Engineer: The target is the molybdate transport system regulatory protein from Desulfobaculum bizertense, possibly just one domain of it.

Target sequence: MGLPPLKVKLKVWLETGGEMAFGLGSASLLKEIDQNGSLAAAARELGMSYRAAWGRIKDIEAALGEKLLEKKGGNKSGYRLSPLGRKMLVAYTEWEEQVHAAALRLAREKFPVPVD

Starting binder: MITEKQFKEFVEKHSDKLTSKQKTAMYNVFKDLAKDNGGEVAKVFLMDALAANDEAPEGFFKIVDELEKEFQ

The two are predicted to dock like this:
Amino acid sequence: MGLPPLKVKLKVWLETGGEMAFGLGSASLLKEIDQNGSLAAAARELGMSYRAAWGRIKDIEAALGEKLLEKKGGNKSGYRLSPLGRKMLVAYTEWEEQVHAAALRLAREKFPVPVD
Amino acid sequence: MITEKQFKEFVEKHSDKLTSKQKTAMYNVFKDLAKDNGGEVAKVFLMDALAANDEAPEGFFKIVDELEKEFQ
Repeated sequence: MGLPPLKVKLKVWLETGGEMAFGLGSASLLKEIDQNGSLAAAARELGMSYRAAWGRIKDIEAALGEKLLEKKGGNKSGYRLSPLGRKMLVAYTEWEEQVHAAALRLAREKFPVPVD
Repeated sequence: MITEKQFKEFVEKHSDKLTSKQKTAMYNVFKDLAKDNGGEVAKVFLMDALAANDEAPEGFFKIVDELEKEFQ
């Protein structure tokens, strides 16, 4: 008898100059870089070419005016998140979660049908 | 993992796209990475290191693109 509830879906992102600066794709890429220690590995996990992933990082860095990645030092290769890169990832993750929770709460209050 | 032999073959295969200076830079990158891994190098770390190398910024993405296709 019961129908599945309606679902809240949303996307949030930050813009500067009318262009996307930081959104879900940005956060996903940084998260994968953090987990893998490699831009190439992150690109592979997300189904992106290396060139596309590199370009995305450079576009975000240009929008923010600071580096998001640091090379690992010594004879090691790969990348880690810069302090700014980590702060941006954490901030976006927490922001998106709280916006989604607020949207869900308001949808349950406003709509006369079940919403999840 | 990429062995030194496999990397040399890759460099020779794409030799017409590379200057002597670029080849030397590529071999030096591989050698530095291989020191920590028993003479073999993971493809993803090689790609990161080559893309970050200042010796060949513009032509280098052609080689990284080829490396991305190789050594699946």

Analyst: All structures and binding effects here are computed predictions, not measurements.

Engineer: The first candidate is V44D+F45E+I63V. In the binder's third helix, V44 touches target A40 and A41, and F45 meets target S38, S77 and G78; I63 has no steady contact. Is this likely to hurt the interaction?

Analyst: No, it should help greatly, and all three edits carry forward. D44 keeps target A40 and forms a salt bridge with target R44, while E45 and V63 make no lasting contact. Binder A52 also gains target Y79, and F60 gains target Y50. The charge pairing plausibly helps, though no edit is tested alone.

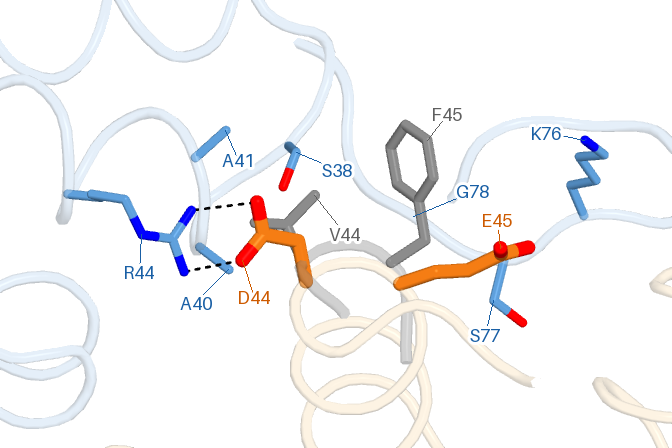
V44D+F45E near target A40, R44 and S77, with old side chains gray, new ones orange and target residues blue. In every panel, a dashed line is a polar contact in that particular model; some don't hold up in repeat predictions, and the text doesn't count them.

Engineer: Binder loop residue N37 has no steady contact, A52 makes backbone hydrogen bonds with target K71 and Y79, and F60 rests on target Y50. With N37M+A52V+F60L, do we lose predicted affinity?

Analyst: Yes, it falls sharply, and no reliable bound arrangement emerges. Branched valine may crowd the close approach at 52, but the other edits could be responsible.

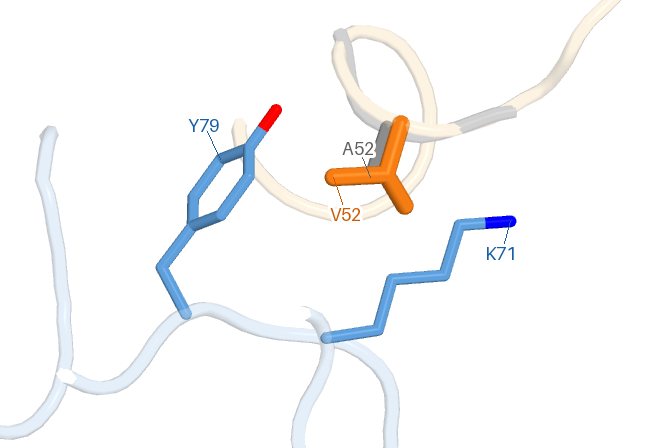
A52V laid onto the earlier design's pose, beside target K71 and Y79.

Engineer: Binder M47 touches target Y50. In the fourth helix, F61 touches target Y50, R51 and W54, and D65 forms a salt bridge with target R51. Tell me whether M47W+F61Y+D65Y gains or loses affinity.

Analyst: It is predicted to lose a great deal, and its placement is uncertain. Tyrosine at 65 cannot supply the salt bridge, and the added bulk may fit poorly.

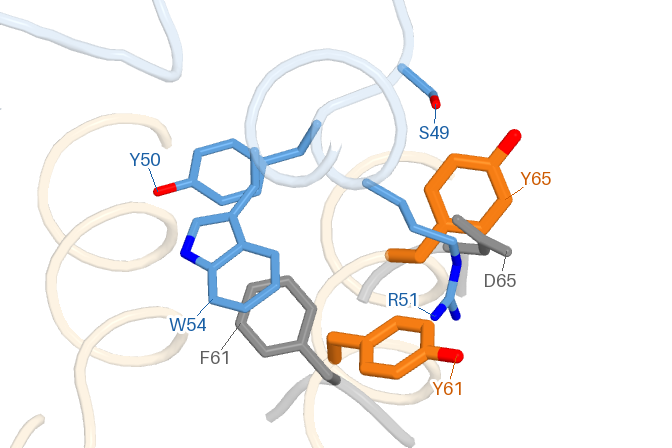
F61Y+D65Y laid onto the earlier design's pose, near target Y50, R51 and W54.

Engineer: Would L33V+F61L be likely to hurt? Binder L33, in the second helix, only grazes target S77, while F61 lies against target Y50 and W54.

Analyst: No, the modelled interaction stays about the same, and the edits are not kept. V33 has no steady contact. L61 leaves target Y50 but retains target W54 and the backbone hydrogen bond with target R51. Binder M47 gains a backbone hydrogen bond with Y50, which may compensate.

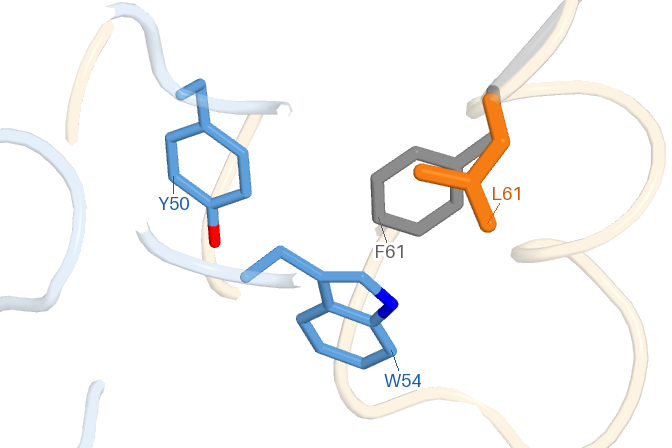
F61L beside target Y50 and W54.

Engineer: Binder M47 and V64 both touch target Y50, and V64 also meets target R51. If we make M47Y+V64W, do we lose affinity?

Analyst: Yes, predicted affinity falls steeply. Both new rings reach target Y50, but binder D65 loses its salt bridge, and binder E68 loses its contact with Y50, including a hydrogen bond to that backbone. The larger side chains probably displace these polar partners.

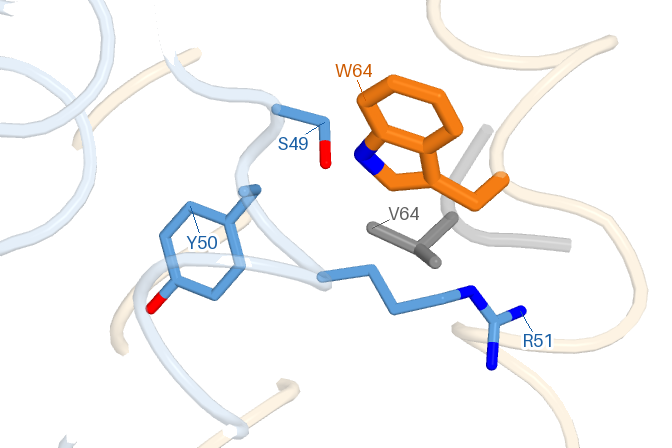
V64W near target S49, Y50 and R51.

Engineer: Does N37Q+A52V+F61T gain or lose affinity? Binder N37 is free of the target, A52 sits against target K71 and Y79, and F61 touches target Y50, R51 and W54.

Analyst: It loses heavily in the prediction, with no dependable binding mode. Small, polar threonine would cover the target's aromatic rings poorly. A52V also recurs, making it suspect without isolating it.

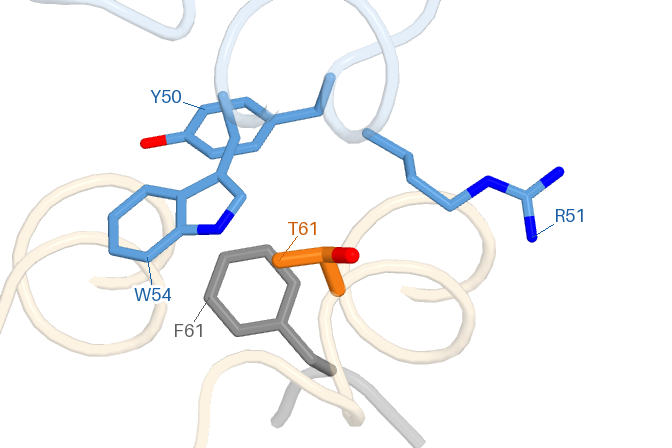
F61T near target Y50, R51 and W54.

Engineer: Binder L33 brushes target S77. Binder D48 hydrogen-bonds to target S38 and Y50 and the backbone of L39 and A40, and touches G78 and Y79. Is L33H+D48S likely to hurt?

Analyst: Yes, the prediction is far worse, and the binder cannot be placed with confidence. Serine is shorter and uncharged, so it probably cannot replace that hydrogen-bond network. H33 may contribute too.

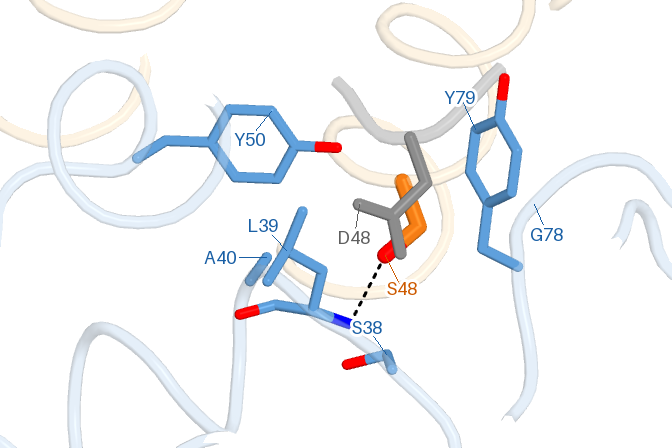
D48S among target S38, L39, A40 and Y50.

Engineer: Binder M47 meets target Y50, D48 holds that network, and D65 pairs with target R51. Does M47F+D48E+D65E cost affinity?

Analyst: Yes, a large loss is predicted, and the complex is poorly defined. Both acids keep their charge but grow longer, suggesting that reach matters, although the ring at 47 could also be the problem.

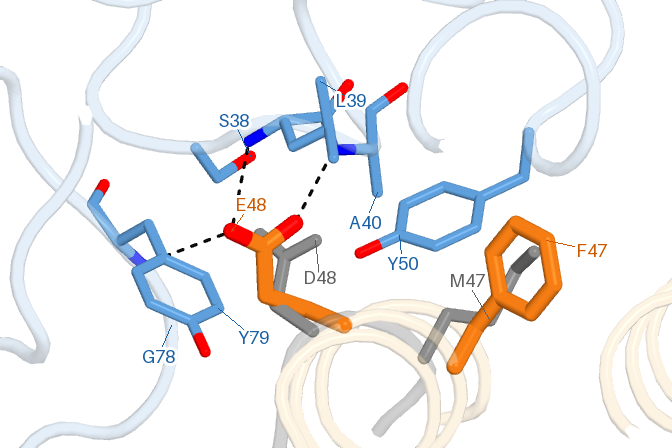
D48E+M47F near target S38, A40 and Y50.

Engineer: Tell me whether D48F+V64D gains or loses. Binder D48 bonds to target S38, L39, A40 and Y50, and V64 lies against target Y50 and R51.

Analyst: It loses much of its predicted affinity, with no trustworthy pose. Phenylalanine cannot make the aspartate's hydrogen bonds, and D64 puts a charge where a nonpolar side chain rests. Either could explain it.

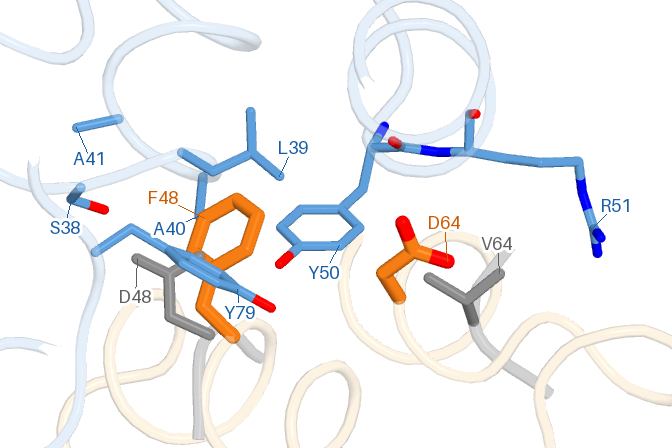
D48F+V64D laid onto the earlier design's pose, near target S38, Y50 and R51.

Engineer: Binder D44 forms a salt bridge with target R44, and binder D65 with target R51. Could you let me know whether D44N+D65E is likely to hurt?

Analyst: Yes, it is expected to hurt badly, and the docking becomes uncertain. One acid loses its charge and the other lengthens, so both arginine pairings may suffer.

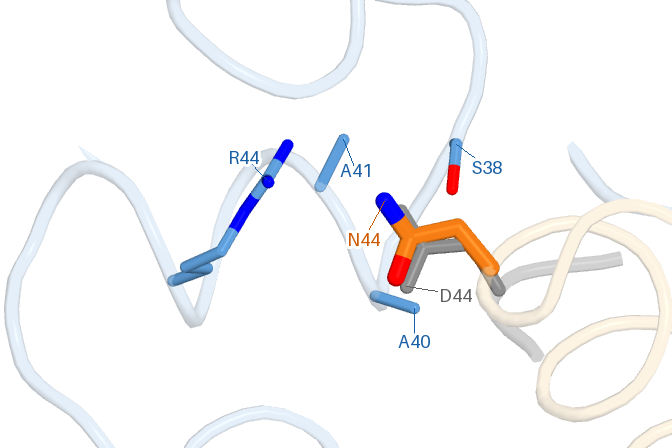
D44N near target A40, A41 and R44.

Engineer: Binder A51, in the third helix, touches target Y50. If we make A51W, do we lose affinity?

Analyst: Yes, computed affinity drops sharply. The tryptophan reaches target L39, Y50, W54, L69 and Y79, while binder D48 loses its packing against L39. The added contacts don't explain the loss; perhaps the ring is too large to fit without strain.

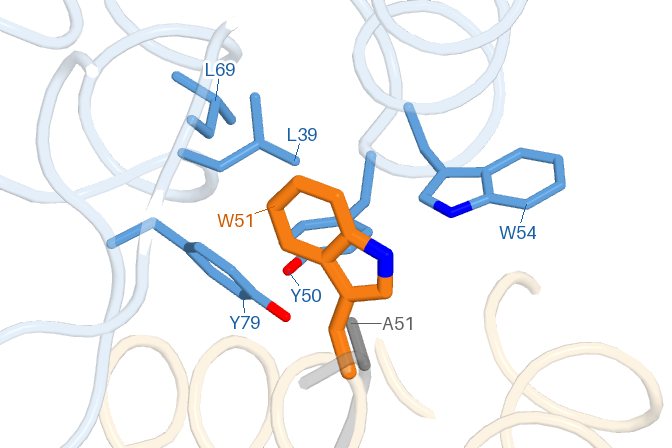
A51W among target L39, Y50, W54, L69 and Y79.

Engineer: Does E45L+D48E+A52E gain or lose? Binder E45 has no steady contact, D48 holds the network around target S38, and A52 adjoins target K71 and Y79.

Analyst: The predicted loss is large, and no convincing complex forms. Longer side chains at 48 and 52 may keep the third helix from seating, though their effects can't be separated.

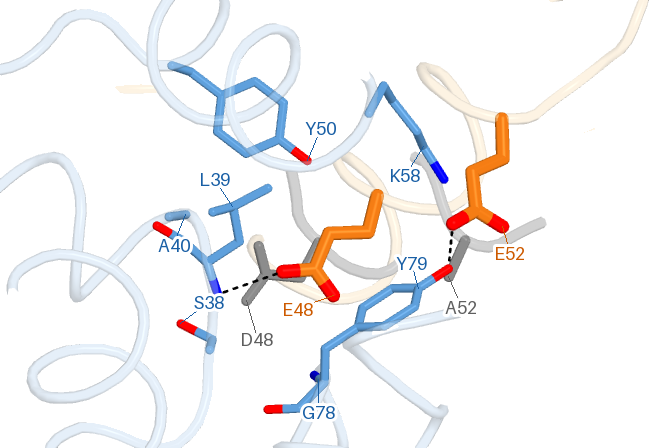
D48E+A52E near target S38, Y50, K58 and Y79.

Engineer: Binder A52 touches target K71 and Y79, binder loop residue D54 forms a salt bridge with K71, and F61 meets target Y50, R51 and W54. Is A52R+D54N+F61Y likely to hurt?

Analyst: Yes, it is modelled as far worse, with an unresolved placement. Removing an acid and adding arginine near target K71 could turn attraction into repulsion. The hydroxyl on Y61 may also be unwelcome.

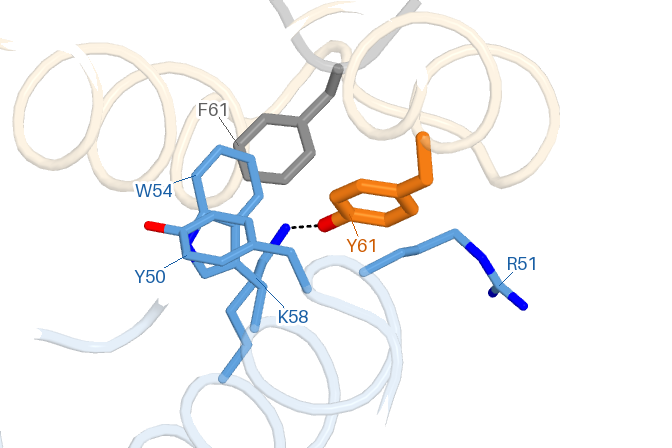
F61Y near target Y50, R51, W54 and K58.

Engineer: Binder P57, in the fourth helix, has no steady target contact. With P57K, do we lose affinity?

Analyst: No, we gain predicted affinity, and this becomes the best design so far. K57 only skims target W54, which hardly explains the gain. Replacing proline may let the helix settle more favorably.

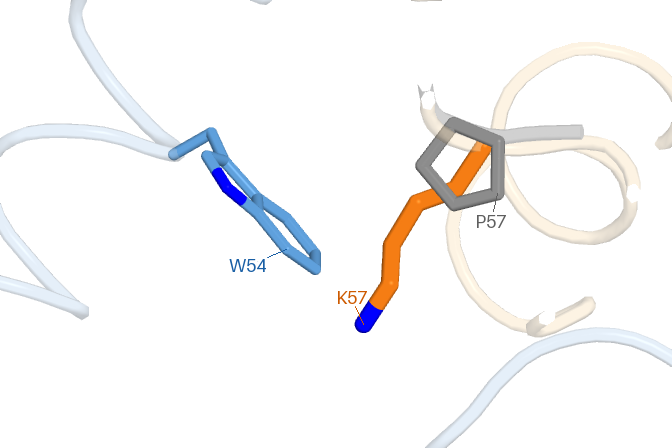
P57K beside target W54.

Engineer: In this design, binder D54 only lightly touches target K71. Tell me whether D54F gains or loses affinity.

Analyst: It is predicted to lose a lot. F54 finds no steady partner. Binder E55 gains target W54 and a salt bridge with target K58, but binder A51, F60 and V64 lose target W54, Y50 and R51, respectively. The loop edit seems to shift the neighboring helices.

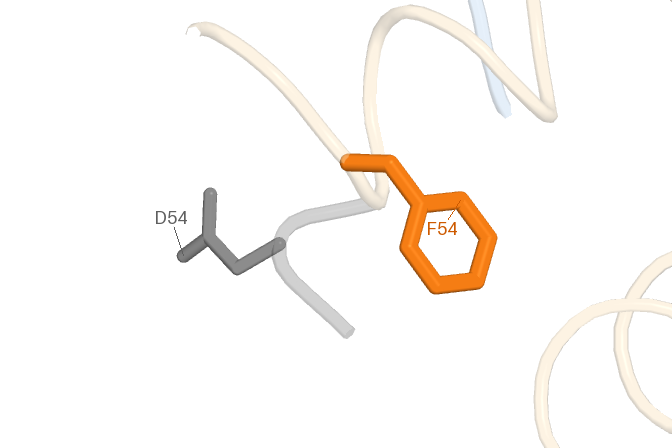
D54F with the old binder laid onto the new pose, and no target residue close enough to draw.

Engineer: Binder M47 touches target A40 and Y50, D65 pairs with target R51, and E68 meets target S49 and hydrogen-bonds to the Y50 backbone. Would M47V+D65P+E68R hurt?

Analyst: Yes, a severe loss is expected, with no clear binding position. Proline removes the salt bridge and may distort the helix, while arginine is a poor substitute for a hydrogen-bond acceptor.

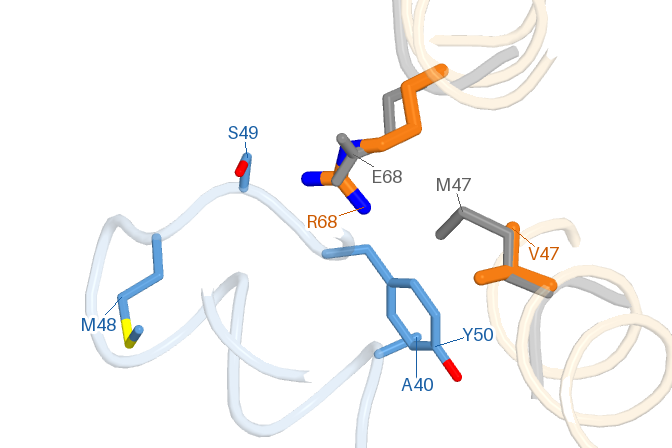
E68R+M47V near target A40, M48, S49 and Y50.

Engineer: Binder A51 touches target Y50 and W54, and K57 grazes that same tryptophan. If we make A51V+K57Y, do we lose affinity?

Analyst: No, predicted affinity rises, and both edits are kept. V51 adds target Y79, and Y57 lies against target W54 and hydrogen-bonds to it, though some packing against target L39, A40 and A41 is lost. Valine may fill space that tryptophan overfills, but the credit could belong to either edit.

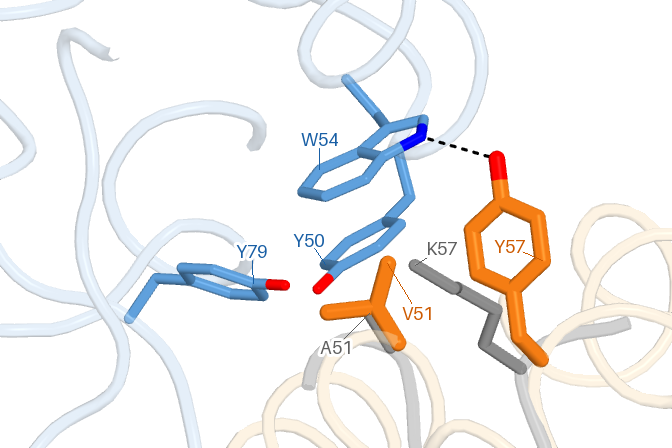
A51V+K57Y near target Y50, W54 and Y79.

Engineer: Binder F61 still rests on target Y50 and W54, with a backbone hydrogen bond to target R51. Does F61L alone gain or lose?

Analyst: It loses predicted affinity, so F61 stays. L61 keeps target W54 and R51 but again leaves Y50, and binder Y57 loses its hydrogen bond to W54. Leucine is about neutral earlier, alongside L33V, so the ring may matter more with Y57 present.

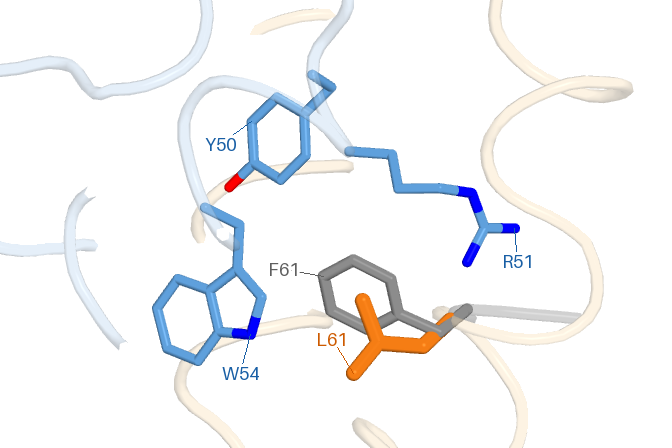
F61L near target Y50, R51 and W54.

Engineer: Which design is best overall, and what does this target want?

Analyst: The best carries V44D+F45E+A51V+P57Y+I63V. It is predicted to bind far better than the start, with a confidently modelled interface.

Final binder: MITEKQFKEFVEKHSDKLTSKQKTAMYNVFKDLAKDNGGEVAKDELMDALVANDEAYEGFFKVVDELEKEFQ

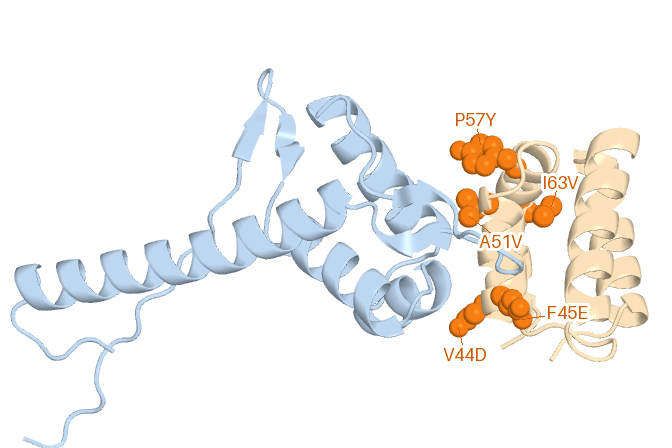
The whole final complex, with the target pale blue, the binder pale orange and side chains that differ from the start as orange spheres.

Analyst: The predictions favor a binder whose third and fourth helices cover target Y50 and W54 with well-fitted nonpolar and aromatic side chains: M47, V51, Y57, F60, F61 and V64. Binder A52 stays small beside target Y79.

Around that patch, they favor acids. Binder D48 bonds to target S38, Y50 and the L39 and A40 backbone, and binder E68 to the Y50 backbone. Binder D44, D54 and D65 pair with target R44, K71 and R51, respectively.

Single edits argue against tryptophan at binder position 51, phenylalanine at 54, proline at 57 and, in the final design, leucine at 61. Less certainly, since these edits come in groups, the predictions disfavor large rings at 47 or 64, enlarging A52, and lengthening or removing the acids at 48 and 65.